# Nanobody variants against a putative CobE protein

The target is a putative CobE protein from Alphaproteobacteria.

Target sequence: MIAIGLGCRKTCPCDDIVLLVHACLRDAALTSAPAGLFTIDEKREETGLIEAAAKLGLPLAFLDRATLAKAAPRAKTRSERVQSLFNLPSIAETAALAGAGEDSHLLLPRIARGFATCAIAESLS

Starting nanobody, numbered sequentially along the chain: QLQLVESGGGLVQAGGSMRLSCAASRNIDYHSMGWHRQAPGKQRELVAKIGGGRIRYADSVKGRFTISRDNTKNTVYLQMNSLKVEDTAVYYCAALNYITLEQYWGQGTQVTVSS

Predicted starting complex, target first:
Amino acid sequence: MIAIGLGCRKTCPCDDIVLLVHACLRDAALTSAPAGLFTIDEKREETGLIEAAAKLGLPLAFLDRATLAKAAPRAKTRSERVQSLFNLPSIAETAALAGAGEDSHLLLPRIARGFATCAIAESLS
Amino acid sequence: QLQLVESGGGLVQAGGSMRLSCAASRNIDYHSMGWHRQAPGKQRELVAKIGGGRIRYADSVKGRFTISRDNTKNTVYLQMNSLKVEDTAVYYCAALNYITLEQYWGQGTQVTVSS
Repeated sequence: MIAIGLGCRKTCPCDDIVLLVHACLRDAALTSAPAGLFTIDEKREETGLIEAAAKLGLPLAFLDRATLAKAAPRAKTRSERVQSLFNLPSIAETAALAGAGEDSHLLLPRIARGFATCAIAESLS
Repeated sequence: QLQLVESGGGLVQAGGSMRLSCAASRNIDYHSMGWHRQAPGKQRELVAKIGGGRIRYADSVKGRFTISRDNTKNTVYLQMNSLKVEDTAVYYCAALNYITLEQYWGQGTQVTVSS
């Protein structure tokens, strides 16, 4: 199972998110479609994420902090801003790992461009 | 719709070499490409993948197999060296359009490595 994790600042444009996801899919060299996009509950009101999911044709799931925190030991990137605001090393990495499953690993560590961040994780189960 | 046709499979002795080709019916500029294989009684597994200039190999083939692509010919190659009996499988070409997320598979080509 392949999961895409997303982070963004408030009012991040949809097109920036779509372009970043395309670049990450290319860089990960996936030959199987990802199962969906994952992010933190606090981003439910971000219309850029909702619109990007629709343009990509992928489901968008929101995960609580406790779920993301379980994935934190497997994250490779630490953002001081994200740690300060959410008590997590990275929203994108922890959302990808949590979305892919408990035994997941990163296929593509966090990439940031503009106001958006993206990571990709995989689980065999 | 993108069609993928594999060729180059057949019978080879252990220690030998073989080159597989995957011809795509249209351009592959926005596609990640890969090779998967399925041995009798086993699940399909990744062999190698290439996209955006990045290449990855399964641990079992690293150093022996090389994936490459020629976008001007819409073709992906798998050079297989130092072949082992355990490399015997049907080899499938796969593609993902990383813009549209459409996934495509070839019909496969048989590779048989004899001792």

All structures and outcomes here come from computation, not from experiment.

## 1. Arg54Asn

Problem: Is the Arg54Asn variant a stronger binder?

Solution: Yes, it is predicted to be stronger. In CDR2, Arg54 only rests against target Asp27, whereas the shorter asparagine also hydrogen-bonds to its backbone. Binder Lys49 gains a bond to the backbone of target Ala28. This variant becomes the template for further mutations.

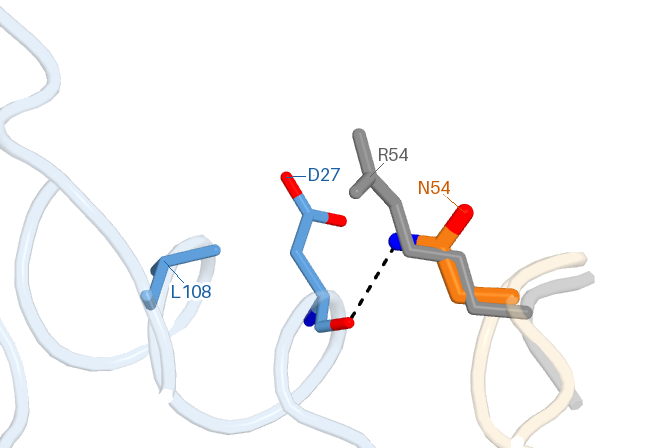
Arg54Asn near target Asp27 and Leu108, with the old side chain gray, the new one orange and target residues blue. Here and below, any dashes link polar atoms that lie close in one sampled model; only those that persist from model to model count as bonds in the text.

## 2. Gln103Ser

Problem: What happens to binding when the binder carries Gln103Ser?

Solution: Predicted binding stays about level, so the template is unchanged. In CDR3, Gln103 touches target Thr31 and Ser32 and hydrogen-bonds to the Thr31 backbone. Serine hardly reaches Thr31, suggesting that these contacts add little in this template.

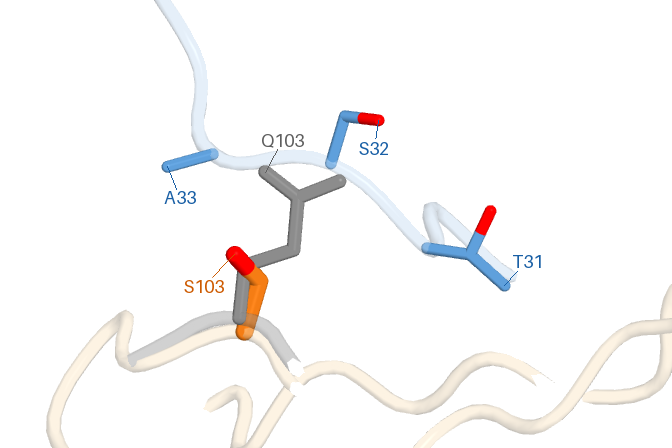
Gln103Ser beside target Thr31, Ser32 and Ala33.

## 3. Ser32Asn+Gly52Asp

Problem: How does Ser32Asn+Gly52Asp affect the thermodynamic favourability of binding?

Solution: It is predicted to go up. In CDR1, Ser32 simply touches target Ala29, while asparagine also meets Leu30 and hydrogen-bonds to the backbones of target Leu25 and Leu30. Binder Asp52 lies against target Arg26, which glycine only grazes, and binder Leu101 gains target Leu25 and Leu56. Either mutation may be responsible, and both enter the template.

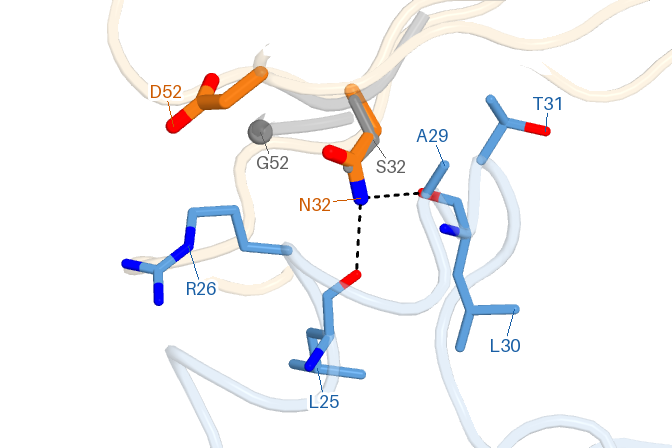
Ser32Asn+Gly52Asp with target Leu25, Arg26, Ala29 and Leu30.

## 4. Asn32Leu

Problem: Does the Asn32Leu variant gain or lose affinity?

Solution: It loses much of its predicted affinity and is dropped. Leucine touches target Arg26 and Leu30 but lacks the amide that bonds to the target backbone. The two side chains are similar in size, so the lost hydrogen bonds are the likely cause.

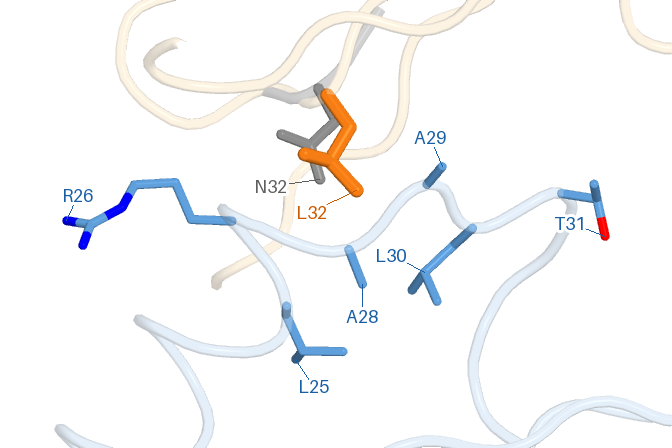
Asn32Leu with target Leu25, Arg26, Ala29 and Leu30.

## 5. Asn32Trp+Tyr98His+Gln103Asn

Problem: Is Asn32Trp+Tyr98His+Gln103Asn a stronger binder?

Solution: No, it is predicted to be far weaker, and the template stands. The mutations replace two partners of the target backbone, Asn32 and Gln103, and a CDR3 ring lying on target Leu25 and Arg26. The variant cannot be placed reliably, so its contacts offer no explanation.

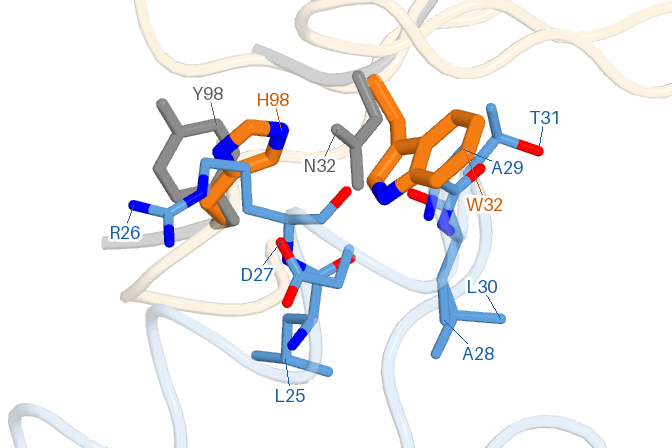
Asn32Trp+Tyr98His laid onto the template's pose, beside target Leu25 through Thr31.

## 6. Gln103Arg

Problem: What happens to binding with Gln103Arg?

Solution: Binding is expected to deteriorate, so glutamine stays. Arginine still touches target Ser32 but loses the hydrogen bonds to the Thr31 and Ala33 backbones, and binder Leu96 loses target Ser32 and Ala33. Since serine is tolerated in an earlier template, bulk or charge may contribute.

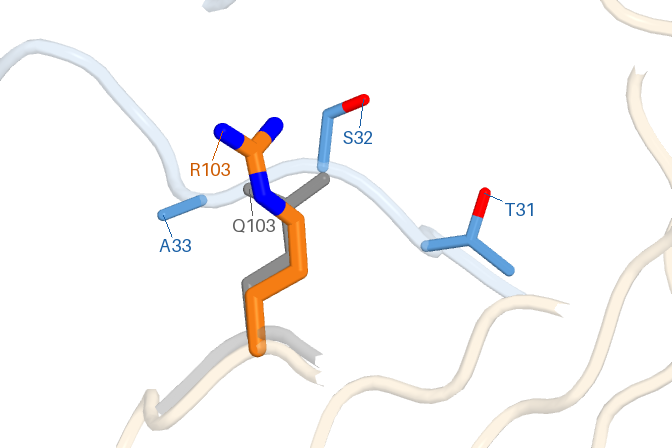
Gln103Arg beside target Thr31, Ser32 and Ala33.

## 7. Asn54Gln

Problem: How is the favourability of binding affected by Asn54Gln?

Solution: It is essentially unaffected in the prediction, and the template keeps asparagine. The longer glutamine touches target Asp27 without bonding to its backbone, so that bond alone seems dispensable.

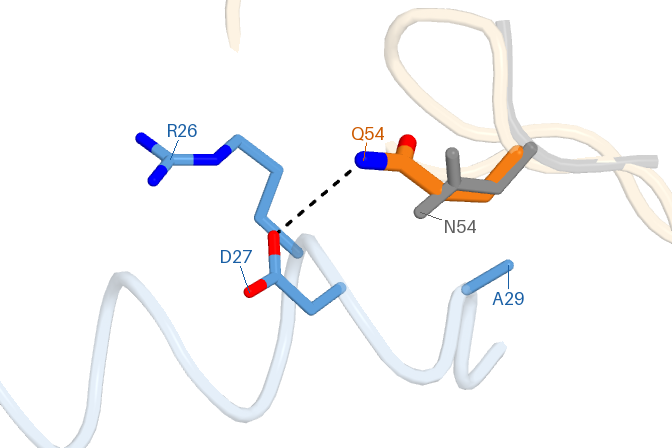
Asn54Gln near target Arg26, Asp27 and Ala29.

## 8. Leu101Asp+Gln103Thr

Problem: Does Leu101Asp+Gln103Thr gain or lose affinity?

Solution: Predicted affinity falls sharply, and neither mutation is kept. In the template, CDR3 Leu101 nestles against target Leu25, Leu56 and Leu58, while Gln103 bonds to the target backbone. A charge would plausibly suit that greasy patch poorly, but the variant has no dependable structure and the two effects cannot be separated.

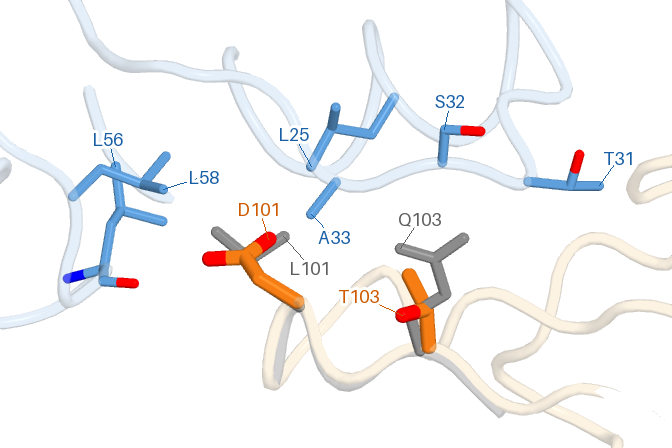
Leu101Asp+Gln103Thr with target Leu25, Thr31, Ala33, Leu56 and Leu58.

## 9. Ile99Leu

Problem: Is the Ile99Leu variant a stronger binder?

Solution: No, it is predicted to bind about as well, and isoleucine stays. Both CDR3 residues touch target His22 and hydrogen-bond to it through their own backbone, which needs no particular side chain.

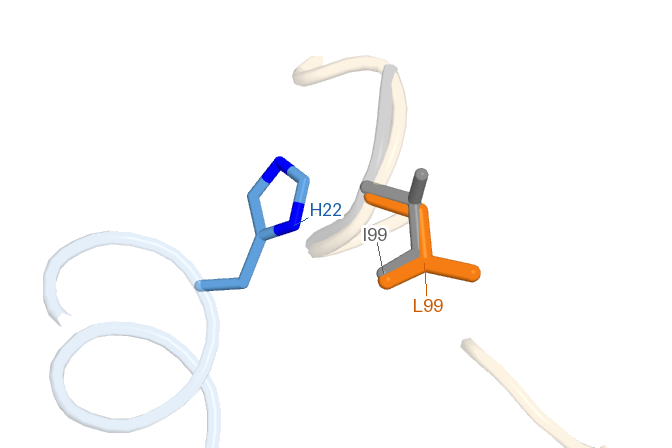
Ile99Leu beside target His22.

## 10. Gly51Ser+Gly53Ile+Tyr98Trp

Problem: What happens to binding when the binder carries Gly51Ser+Gly53Ile+Tyr98Trp?

Solution: Predicted binding improves. Where the CDR2 glycines offer almost no contact, Ser51 hydrogen-bonds to the backbone of target Arg26, and Ile53 covers target Arg26 and Asp27. The larger Trp98 adds target His22 to tyrosine's contacts. Binder Asn54 and Arg56 gain hydrogen bonds to target Asp27, Arg56 also forming a salt bridge, although binder Ile99 loses its bond to His22. No single mutation can be credited, and all three join the template.

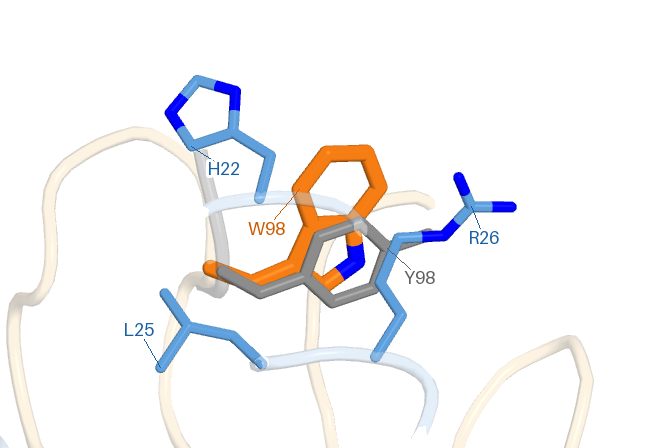
Tyr98Trp with target His22, Leu25 and Arg26.

## 11. Asn32Ser+Gln103Pro

Problem: How does Asn32Ser+Gln103Pro affect the favourability of binding?

Solution: It is computed to go down, so the template holds. Serine keeps only target Ala29, giving up both of asparagine's backbone bonds. Proline touches target Ala33 but cannot donate a hydrogen bond as glutamine does. Either loss may matter.

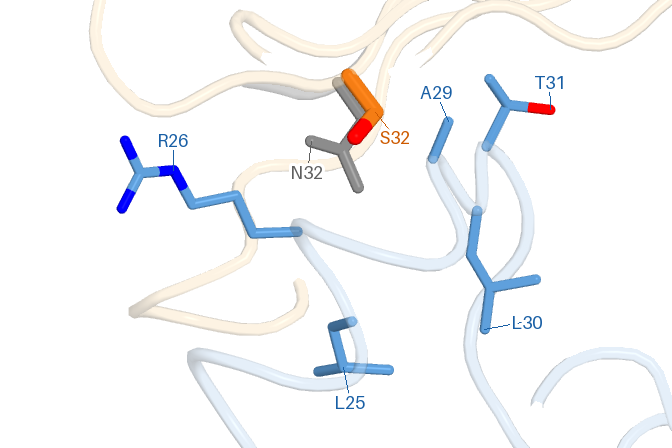
Asn32Ser with target Leu25, Ala29 and Leu30.

## 12. Asn32Ser+Trp98Tyr+Gln103Asp

Problem: Does Asn32Ser+Trp98Tyr+Gln103Asp gain or lose affinity?

Solution: It suffers a large predicted loss and is set aside. Serine again lacks the backbone bonds, tyrosine misses target His22, and aspartate merely brushes target Thr31. Binder Arg56 also loses its bonds to target Asp27. These losses probably add up.

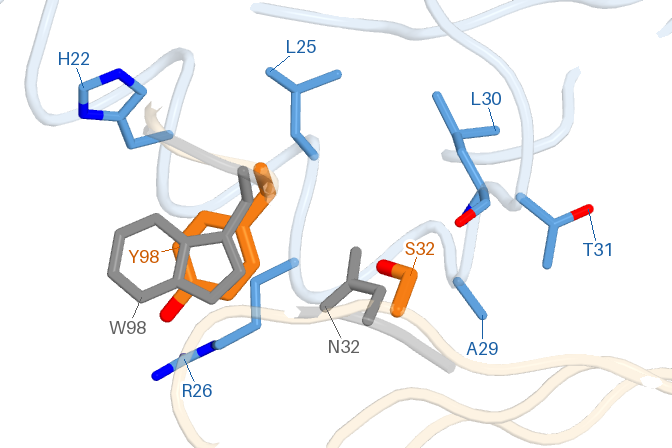
Asn32Ser+Trp98Tyr with target His22, Leu25, Arg26, Ala29 and Leu30.

## 13. Gln103Arg

Problem: Does Gln103Arg make the current template a stronger binder?

Solution: No, it is modelled as weaker and is not adopted. Glutamine touches target Ser32 and bonds to the Ala33 backbone, whereas arginine only skims that loop. A long, charged side chain appears to fit poorly here.

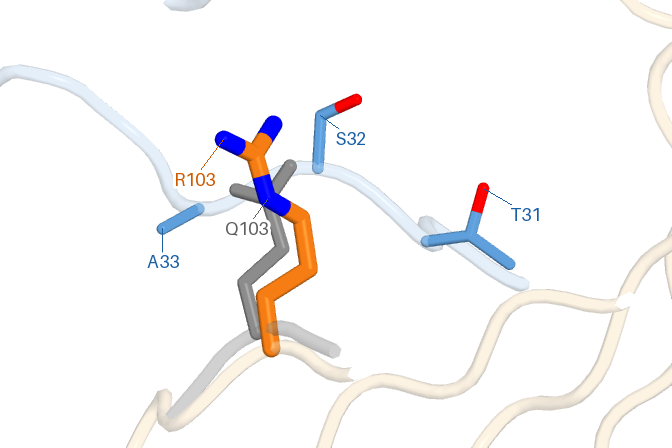
Gln103Arg near target Thr31, Ser32 and Ala33.

## 14. Gly34Asn+Gln103Tyr

Problem: What happens to binding with Gly34Asn+Gln103Tyr?

Solution: Predicted binding deteriorates greatly, and the template remains. CDR1 Gly34 scarcely meets the target, and Gln103 bonds to target Ala33. Both replacements bond to the backbone of target Leu30, with tyrosine lying along Leu30 to Ala33. However, binder Asn32 loses its hold on Leu30, and framework His36 its bond to target Thr31. The bulkier residues may displace better interactions.

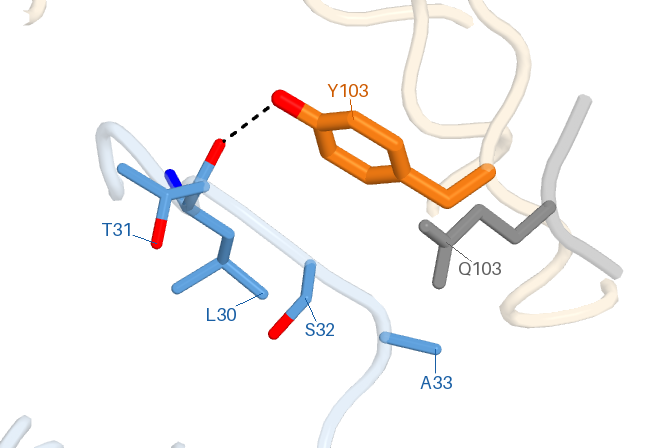
Gln103Tyr beside target Leu30 through Ala33.

## 15. Asp52Gly+Ile53Gly

Problem: How is the favourability of binding affected by Asp52Gly+Ile53Gly?

Solution: It drops steeply in the prediction, so both mutations are discarded. Binder Asp52 forms a salt bridge with target Arg26, and Ile53 covers Arg26 and Asp27, but neither glycine makes lasting contact. Bonds from binder Asn54 and Arg56 to target Asp27 also vanish, perhaps because glycines loosen CDR2.

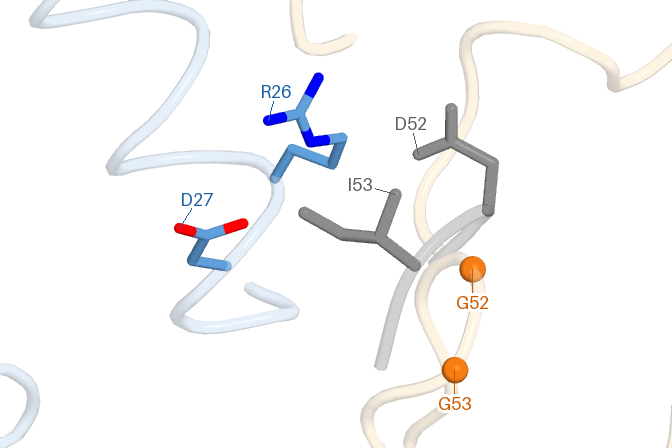
Asp52Gly+Ile53Gly with target Arg26 and Asp27.

## 16. Asn32Tyr

Problem: Does the Asn32Tyr variant gain or lose affinity?

Solution: It is predicted to lose a great deal, and asparagine stays. No trustworthy placement emerges, but a large ring probably cannot reproduce the compact amide's bonds to target Leu25 and Leu30.

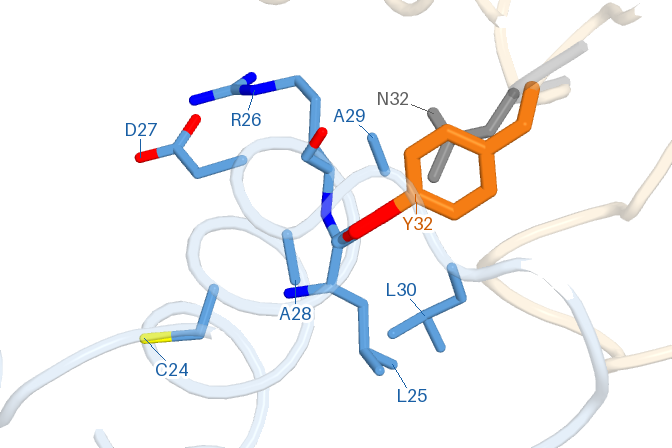
Asn32Tyr beside target Cys24 through Leu30.

## 17. Asp52Ser+Ile53Trp+Leu101Val

Problem: Is Asp52Ser+Ile53Trp+Leu101Val a stronger binder?

Solution: No, it is predicted to be weaker and is not kept. Serine forfeits the salt bridge to target Arg26, tryptophan hardly meets Arg26 or Asp27, and binder Asn54 and Arg56 lose bonds to Asp27. Valine adds target Leu25 and Pro34 to the Leu58 contact, apparently without compensating.

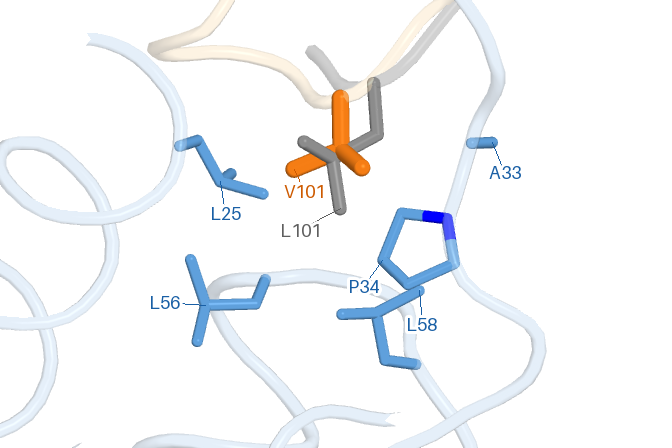
Leu101Val with target Leu25, Pro34 and Leu58.

## What the target wants

The best design is variant 10, predicted to bind far better than the start. It carries Ser32Asn+Gly51Ser+Gly52Asp+Gly53Ile+Arg54Asn+Tyr98Trp.

Final sequence: QLQLVESGGGLVQAGGSMRLSCAASRNIDYHNMGWHRQAPGKQRELVAKISDINIRYADSVKGRFTISRDNTKNTVYLQMNSLKVEDTAVYYCAALNWITLEQYWGQGTQVTVSS

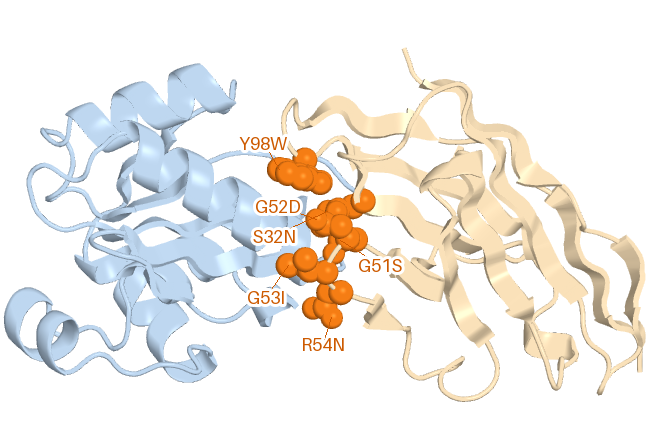
The final complex, with the target pale blue, the binder pale orange and side chains that differ from the start as orange spheres.

The predictions favour a binder that hydrogen-bonds to the target's backbone where a helix runs into a loop, from Leu25 to Ala33. Binder position 32 needs a compact amide, as every variant replacing Asn32 fares worse. In CDR2, the favoured combination is small polar Ser51, acidic Asp52, branched Ile53 and an amide at 54, which join Arg56 around target Arg26 and Asp27. In CDR3, Leu96, Trp98 and Leu101 supply hydrophobic contact, position 99 accepts isoleucine or leucine, and nothing tried beats glutamine at 103.

The predictions argue against leucine or aromatic residues at binder position 32 and arginine at 103. On the evidence of combined mutations, they also disfavour glycines at 52 and 53, an acid at 101, and added bulk at 34 and 103, even when it brings new contacts.